The target is the major sperm protein of Strongyloides.

Target sequence: MENFLLKLKPFDMISFPKPIPGNITSESRLLIKNNGHERVAVKIKCTNNKMFKISPVYSTADVGEARLIRLIFITEHDVPMDGKHHFSIHVVPSPESETVCEAFTSERGKNPLIIRIPIFFEKELNRNNTEDKITYLYNEL

Starting minibinder sequence: MTRAEIIAELHRLRAEFQRINPEFIRRVKAANGSGSEGGARAQIAIFNALRSLRDREHRESEFPDAETYRLFQRLRRIAARMDELFDELERQ

Predicted starting complex, target first:
């Protein structure tokens, strides 16, 4: 049984706001928190690395730490309405003595915990909720 | 429950959610048909359902069929239980 546990907010879907005309990106966020007993390394992938960007792709979290990940949709692409896209969160235990690269090239990195979160797009502009979303995420910690 | 038991149960619940959520999504997509118009309807329906997963009780008539409704109800129960267990873990 694994001694690490990663809390994800959200964990059911990532929703991107409708792109604001003129903006080159639309952003969403993923909060990860290590509620387990061991330090973890995290790698985040997506189904299309031209449409979506992730910042940072790699991170580590000591026990009790939280990390805020920026998820970015490049608005020059058509909004995909087919429901076929997701982010994949890869998690491995990672002792303090190693880098994230070492963690994912290790034997542990060959069998990571993988959590997939589907991507959806909001139909209406949601500009007025940006401050509320940031406050909500921090209050969830 | 002990911390170890909570962590084990949260792993089990997350795995179950990860297994069921794609099937729920697939069924909503199938019910809305192929093509760009069907895809748009399905995306709106899935987004609205998942956004409100924890917010209220849903009626069977809101879903394309009984099995899709049952999958959604399972997702809702799993999410609620995970919320409870994470809260308990934080209290310890």
């Amino acid at each position: 049984m694994e001694n690490f546990l990663l809390k994800l907010k959200p964990f059911d879907m990532i929703s991107f706001p409708k792109p604001i005309p003129g903006n080159i990106t639309s952003e969403s966020r993923l909060l990860i928190k290590n509620n387990g007993h061991e330090r973890v390394a995290v790698k985040i992938k997506c189904t299309n690395n031209k449409m979506f960007k992730i910042s940072p792709v790699y991170s580590t979290a000591d026990v009790g730490e939280a990390r805020l990940i920026r998820l970015i949709f490049i608005t020059e692409h058509d909004v995909p309405m087919d429901g076929k896209h997701h982010f994949s969160i890869h998690v491995v235990p990672s002792p303090e003595s190693e880098t994230v690269c070492e963690a994912f090239t290790s034997e542990r990195g060959k069998n990571p915990l993988i959590i997939r979160i589907p991507i959806f797009f909001e139909k209406e502009l949601n500009r007025n909720n940006t401050e509320d979303k940031i406050t909500y995420l921090y209050n969830e910690l | 429950m002990t911390r170890a038991e909570i962590i084990a149960e949260l792993h089990r619940l997350r795995a179950e959610f990860q297994r069921i959520n794609p099937e729920f999504i697939r069924r909503v997509k199938a019910a809305n048909g192929s093509g760009s118009e069907g895809g748009a309807r399905a995306q709106i329906a899935i987004f609205n359902a998942l956004r409100s997963l924890r917010d209220r009780e849903h009626r069977e008539s809101e879903f394309p069929d009984a099995e899709t409704y049952r999958l959604f109800q399972r997702l809702r129960r799993i999410a609620a239980r995970m919320d409870e267990l994470f809260d308990e873990l934080e209290r310890q």

Every structure and binding effect here is a computer prediction, not a measurement.

## Position 14

We begin in the binder's first helix, changing arginine 14 to glutamine. The arginine rests against the target's Ile115. Predicted binding improves, so this mutant becomes our reference, the design we build on and compare against. The glutamine only grazes Ile115, so that contact doesn't explain the gain. Perhaps a long, charged side chain is a poor match for this hydrophobic spot.

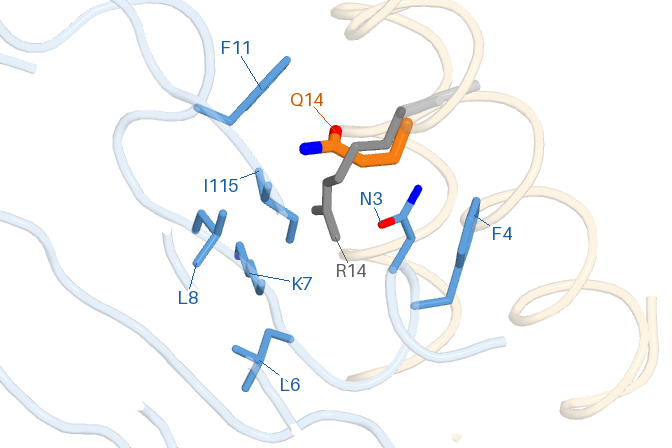
Arginine 14 (gray) to glutamine (orange), with target residues including Leu6 and Ile115 in blue. These views use one predicted model apiece and draw its polar contacts as dashes; the discussion ignores those that don't recur across predictions.

## Position 44

In the second helix, we change isoleucine 44 to glutamine. The isoleucine touches the target's Lys123. After the substitution, the binder is predicted to hold on about as tightly as the reference does. Glutamine meets the same lysine, suggesting that this contact needs no hydrophobic partner. We keep isoleucine.

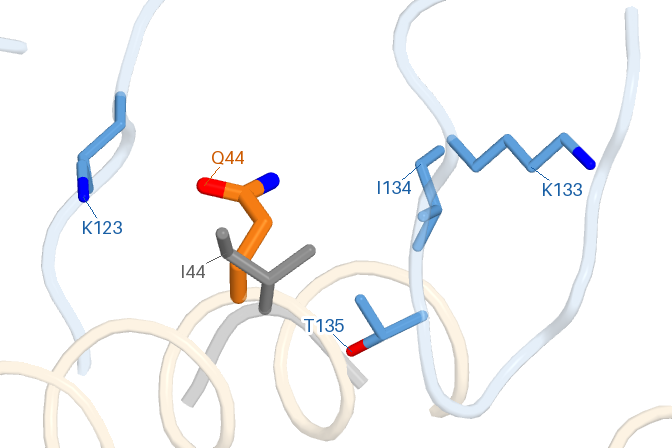
Isoleucine 44 to glutamine, beside target Lys123.

## Positions 29 and 47

Now we pair lysine 29 to methionine with phenylalanine 47 to isoleucine. The lysine hydrogen-bonds to the target's Asp82 backbone, while the phenylalanine lies against target Met13, Ser15, Phe120 and Glu122. With both substitutions in place, the modelled binder plausibly binds better, and it becomes the reference.

Met29 leans on the target's Asp82, and Ile47 keeps the hydrophobic partners, Met13 and Phe120. The binder's Arg51 now bonds to target Ser15 and Glu122, and its Gln43 to the target's Pro80 backbone. Removing the bulky ring may let the second helix settle, but we can't separate the two substitutions.

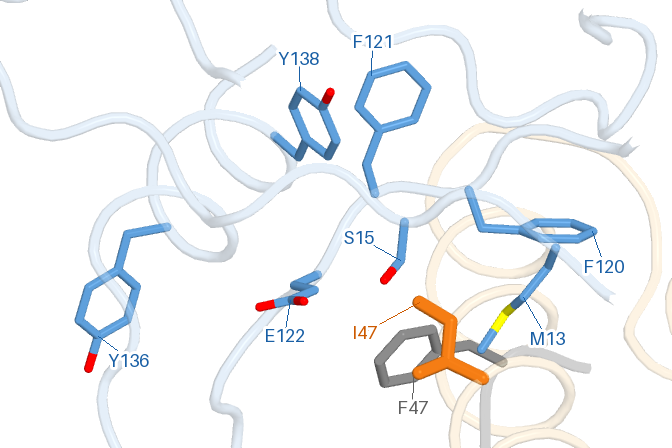
Phenylalanine 47 to isoleucine, among target Met13, Ser15, Phe120 and Glu122.

## Positions 18 and 54

Next come glutamine 18 to glutamate and arginine 54 to tyrosine. The glutamine contacts target Ile115 and Arg116, bonding to the latter's backbone; the arginine just brushes target Asp12. This pair is predicted to be detrimental to binding, so we drop it.

Glu18 keeps those contacts and adds a salt bridge to target Arg116, while Tyr54 finds no lasting partner. The binder's Gln43 also loses its bond to target Pro80. Either substitution could be responsible, and a new salt bridge evidently guarantees nothing.

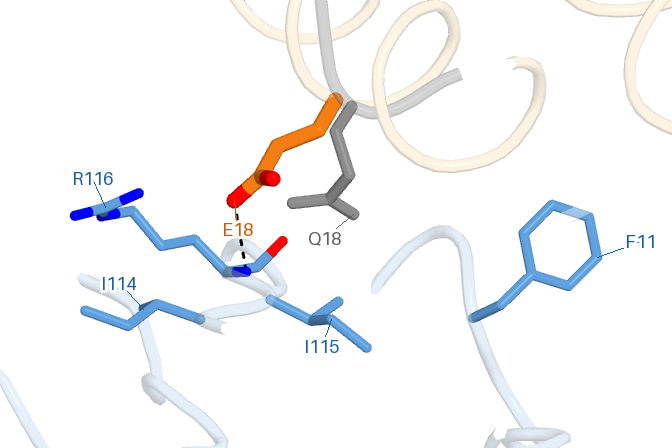
Glutamine 18 to glutamate, near target Ile115 and Arg116.

## Position 40

We change alanine 40 to glycine, where the alanine lightly touches target Met81 and Lys123. In the prediction, this mutant performs worse than the reference, so alanine stays. Glycine skims target Lys123 and Glu124. Such faint contacts explain little; glycine's flexibility may instead weaken the second helix.

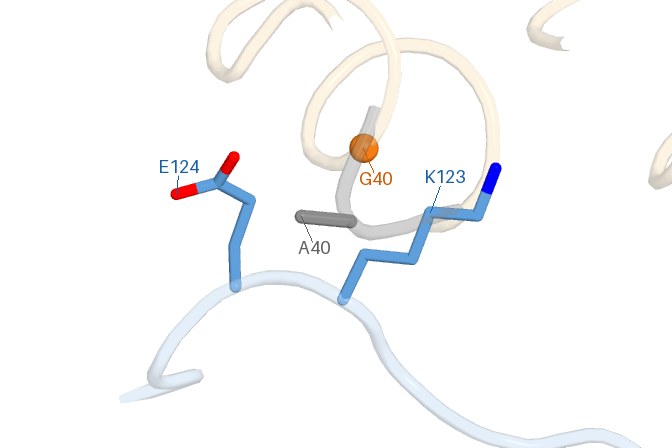
Alanine 40 to glycine near target Lys123 and Glu124, with the old binder overlaid on the new pose.

## Positions 3 and 40

Here we combine arginine 3 to tyrosine with alanine 40 to lysine. The arginine sits against target His37, and the alanine grazes target Met81 and Lys123. The computed verdict is steady binding, and the reference stands. Tyr3 keeps the His37 contact and bonds to the target's Asn35 backbone, while Lys40 rests on target Met81. Position 40 apparently has room for a long, helix-friendly residue.

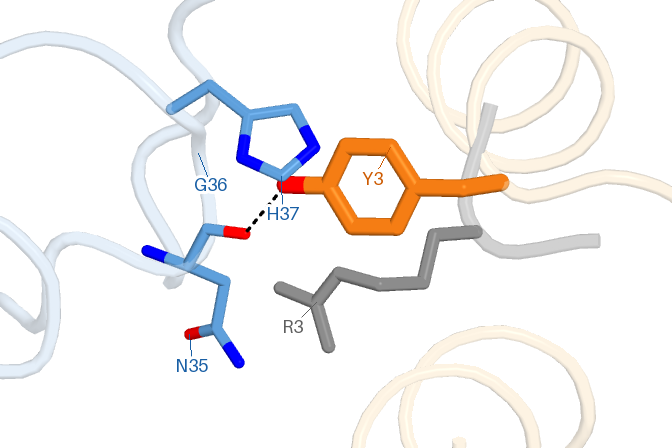
Arginine 3 to tyrosine, beside target Asn35, Gly36 and His37.

## Positions 51 and 86

Consider arginine 51 to aspartate with phenylalanine 86 to isoleucine. The arginine touches the target's Met13, hydrogen-bonds to its Ser15 and forms a salt bridge with its Glu122. The phenylalanine, in the third helix, covers target Leu5, Lys7 and Asn35. Predicted binding worsens, and we keep neither.

Asp51 scarcely reaches target Met13, and Ile86 retains only target Lys7. The binder's Ile7 and His11 also lose their hold on target Leu5. The cost may come from loosening that cluster, from placing an acid near the target's Glu122, or both.

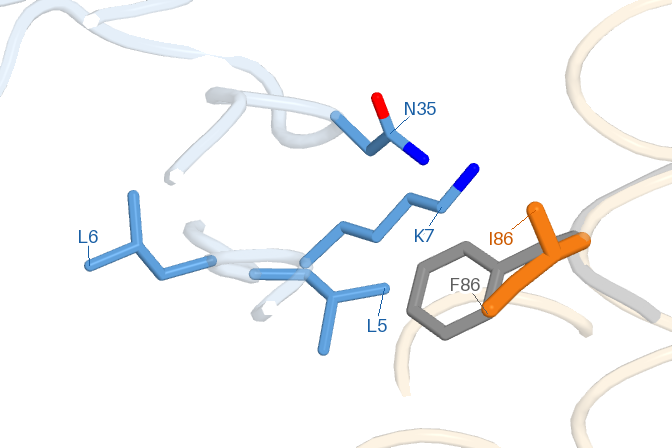
Phenylalanine 86 to isoleucine, near target Leu5, Lys7 and Asn35.

## Positions 11 and 50

We change histidine 11 to arginine and leucine 50 to arginine. The histidine bonds to the target's backbone at Met1 and Phe4 and contacts its Met1, Glu2 and Leu5; the leucine lies on target Met13. Afterward, the binder is expected to hold on more loosely than the reference, which we retain.

Both arginines make salt bridges, Arg11 with target Glu2 and Arg50 with target Asp12. But position 11 lets go of Met1 and Leu5, and the binder's Gln43 and Arg51 lose hydrogen bonds. Exposed charge pairs probably repay little of that disturbed fit.

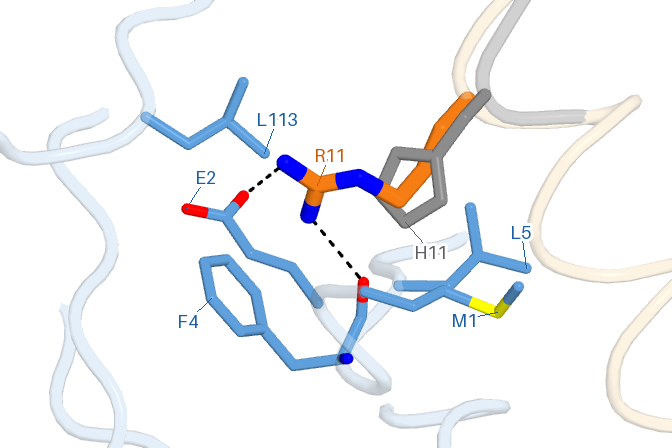
Histidine 11 to arginine, among target Met1, Glu2, Phe4 and Leu5.

## Position 89

In the third helix, we change leucine 89 to methionine. The leucine contacts target Asn35. The prediction is that this substitution is likely neutral, so leucine stays. Methionine touches the same asparagine, and the two similarly sized hydrophobic residues seem interchangeable here.

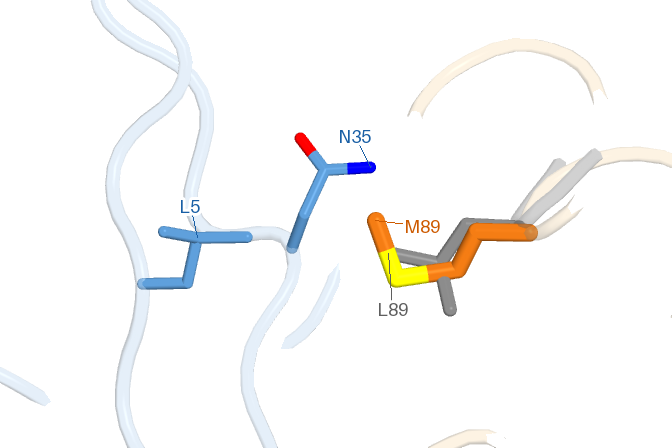
Leucine 89 to methionine, beside target Leu5 and Asn35.

## Position 11

Now we try histidine 11 to glutamine alone. Recall that the histidine engages the target's Met1, Glu2, Phe4 and Leu5. The modelled mutant performs on par with the reference, which is unchanged. Glutamine gives up the packing but bonds to the target's backbone at Glu2 and Phe4, so backbone hydrogen bonding may be enough here.

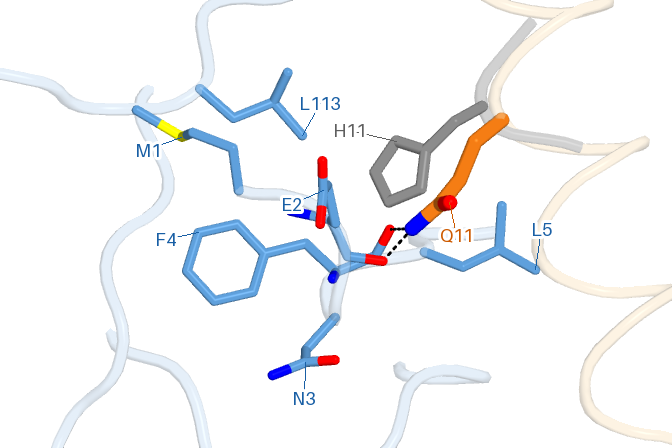
Histidine 11 to glutamine, near target Met1, Glu2 and Phe4.

## Positions 37 and 50

We pair glutamate 37 to lysine with leucine 50 to glutamine. The glutamate has no stable partner on the target, while the leucine rests on target Met13. The predicted verdict is weaker binding, and both are discarded.

Lys37 also stays out of contact. Gln50 touches target Asp12 and Met13, and the binder's Gln43 loses its bond to target Pro80. Both polar replacements of Leu50 accompany a loss, hinting that Met13 prefers a hydrophobic neighbor, though neither is tested alone.

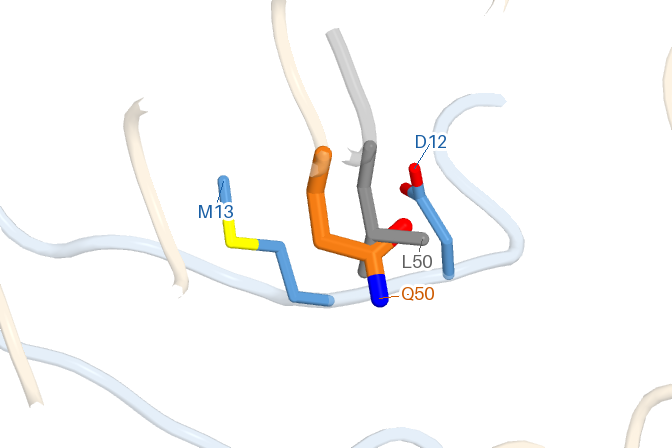
Leucine 50 to glutamine, beside target Asp12 and Met13.

## Position 7

We trim isoleucine 7 to valine, where the isoleucine spans target Leu5 and His37. Predicted binding holds, and we stay with the reference. Valine keeps Leu5 but no longer reaches His37, which suggests that the latter contact is dispensable.

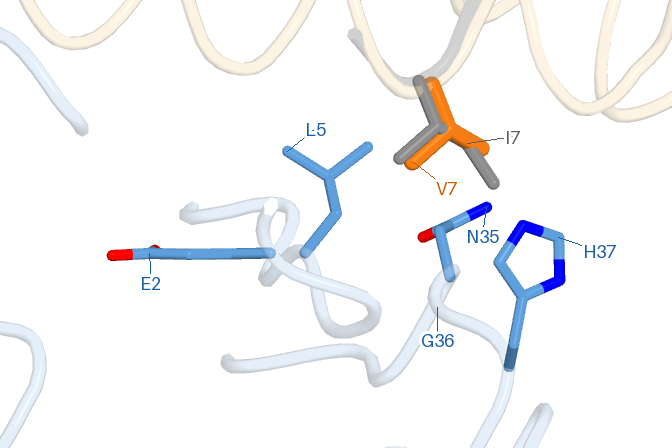
Isoleucine 7 to valine, near target Leu5 and His37.

## Positions 43 and 53

Take glutamine 43 to leucine with leucine 53 to histidine. The glutamine bonds to the target's backbone at Pro80 and Phe121 and nestles against its Met81 and Phe120; Leu53 only brushes target Asp12. With these substitutions, the binder is predicted to hold on far more loosely, so we reject them.

Neither new residue maintains contact, and the binder shifts on the target. A leucine side chain cannot hydrogen-bond, so losing the Gln43 anchor is the likelier cause, though the histidine may contribute.

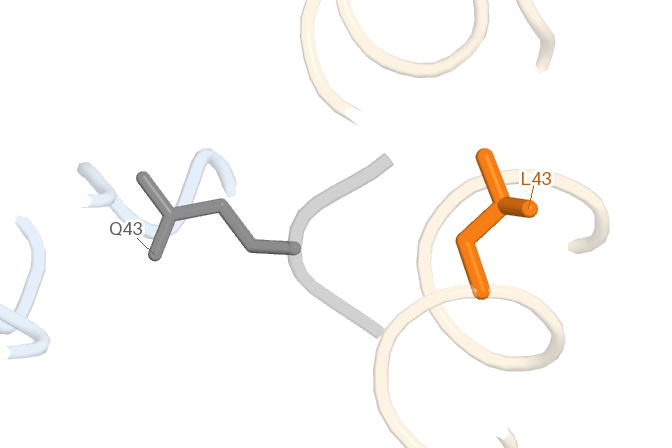
Glutamine 43 to leucine, with the old binder overlaid on the new pose and no target residue close enough to draw.

## Positions 47 and 51

Next are isoleucine 47 to threonine and arginine 51 to isoleucine. Ile47 lies across target Met13 and Phe120, and Arg51 engages target Met13, Ser15 and Glu122. With both substitutions in place, the modelled binder plausibly binds worse, and the reference remains.

Each new residue touches only Met13. The loss could reflect thinner hydrophobic cover on Phe120, the missing polar bonds, or both.

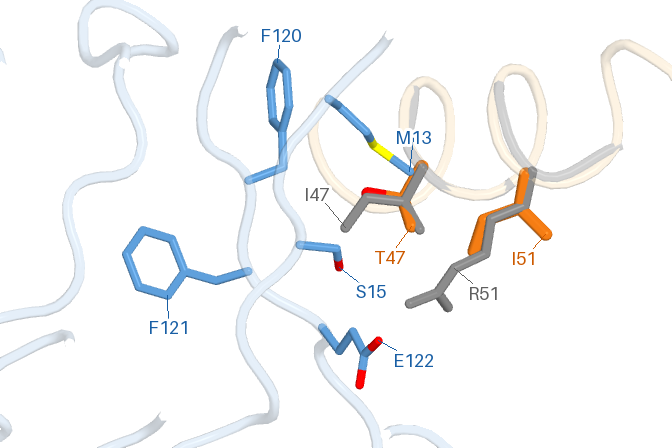
Isoleucine 47 to threonine and arginine 51 to isoleucine, near target Met13, Ser15, Phe120 and Glu122.

## Positions 44 and 90

We change isoleucine 44 to phenylalanine and glutamate 90 to proline. In this reference the isoleucine makes no consistent contact, while the glutamate forms salt bridges with target Lys7 and Lys33. The pair is expected to be neutral for binding, and we don't adopt it. Neither new residue engages the target, so those salt bridges, near the binder's end, probably contribute little.

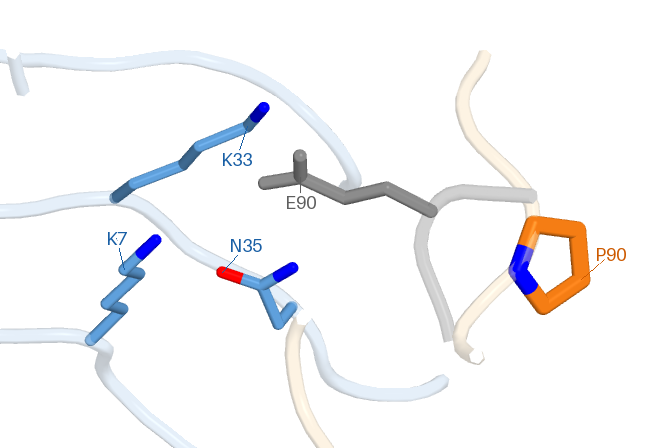
Glutamate 90 to proline, near target Lys7, Lys33 and Asn35.

## Position 21

Back in the first helix, we change asparagine 21 to isoleucine. The asparagine bonds to the target's Asp12 backbone. This mutant is predicted to perform on par with the reference, so asparagine stays. Isoleucine merely skims target Asp12 and Pro118; apparently not every backbone hydrogen bond is an anchor.

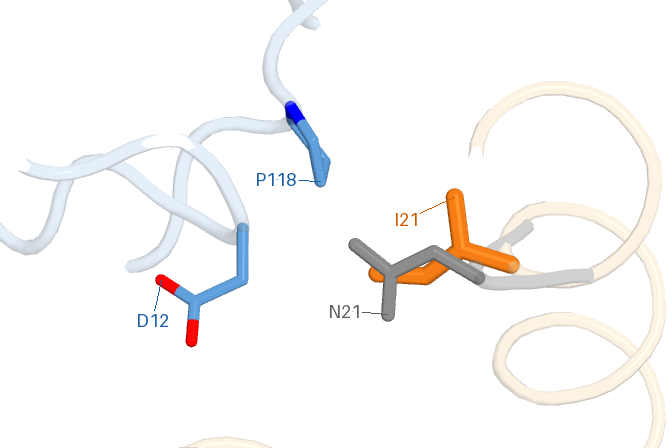
Asparagine 21 to isoleucine, beside target Asp12 and Pro118.

## Positions 3 and 51

We combine arginine 3 to serine with arginine 51 to alanine. Arg3 leans on target His37, and Arg51 reaches target Met13, Ser15 and Glu122. The computed verdict is steady binding, leaving the reference in place.

Ser3 hydrogen-bonds to target His37, the binder's Glu90 gains a bond to target Asn35, and Ala51 hardly reaches Met13. Unless those new bonds compensate, Arg51 is dispensable. The earlier losses involving it may therefore stem from the particular replacements, or from positions 47 and 86.

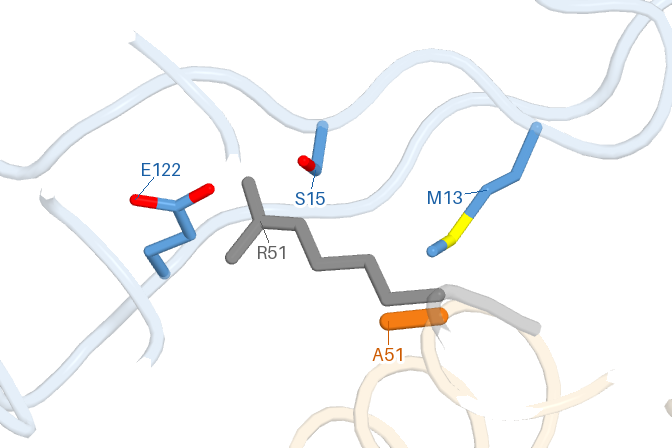
Arginine 51 to alanine, near target Met13, Ser15 and Glu122.

## Positions 43 and 46

We shorten glutamine 43 to serine and isoleucine 46 to valine. Both original residues press on target Phe120, and the glutamine also touches target Met81 and bridges the Pro80 and Phe121 backbones. Predicted binding worsens greatly, and we keep neither.

Both smaller residues lose contact, and the binder changes position. Serine can hydrogen-bond but is probably too short to bridge that gap, and valine may add to the loss.

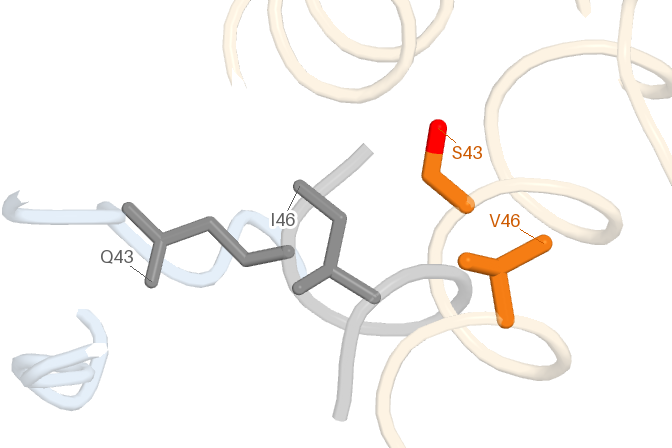
Glutamine 43 to serine and isoleucine 46 to valine, with the old binder overlaid on the new pose and no target residue close enough to draw.

## What this target wants

Our best design carries arginine 14 to glutamine, lysine 29 to methionine and phenylalanine 47 to isoleucine. It is predicted to bind far better than the start, with a confidently modelled interface.

Final sequence: MTRAEIIAELHRLQAEFQRINPEFIRRVMAANGSGSEGGARAQIAIINALRSLRDREHRESEFPDAETYRLFQRLRRIAARMDELFDELERQ

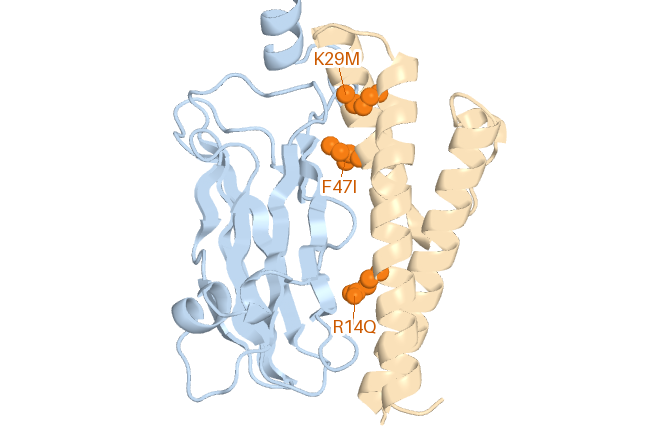
The final complex, with the target pale blue, the binder pale orange and the substituted side chains as orange spheres.

The predictions favor a second helix that holds the target's backbone through Gln43 and covers target Met13 and Phe120 with the aliphatic Ile46, Ile47 and Leu50. They also favor Met29 beside target Asp82 and the aromatic Phe86 over target Leu5. All of these preferences are inferred from paired substitutions.

Single substitutions favor neutral glutamine over arginine at binder position 14, where the final model shows a bond to the target's Leu6 backbone, and accept either histidine or glutamine at 11. Binder positions 3, 7, 21, 44, 89 and 90 tolerate the changes tried.

The predictions argue against glycine at binder position 40, polar residues at 47 or 50, and trading a close fit for extra salt bridges. Above all, they favor keeping a side chain at 43 with glutamine's reach and hydrogen bonding.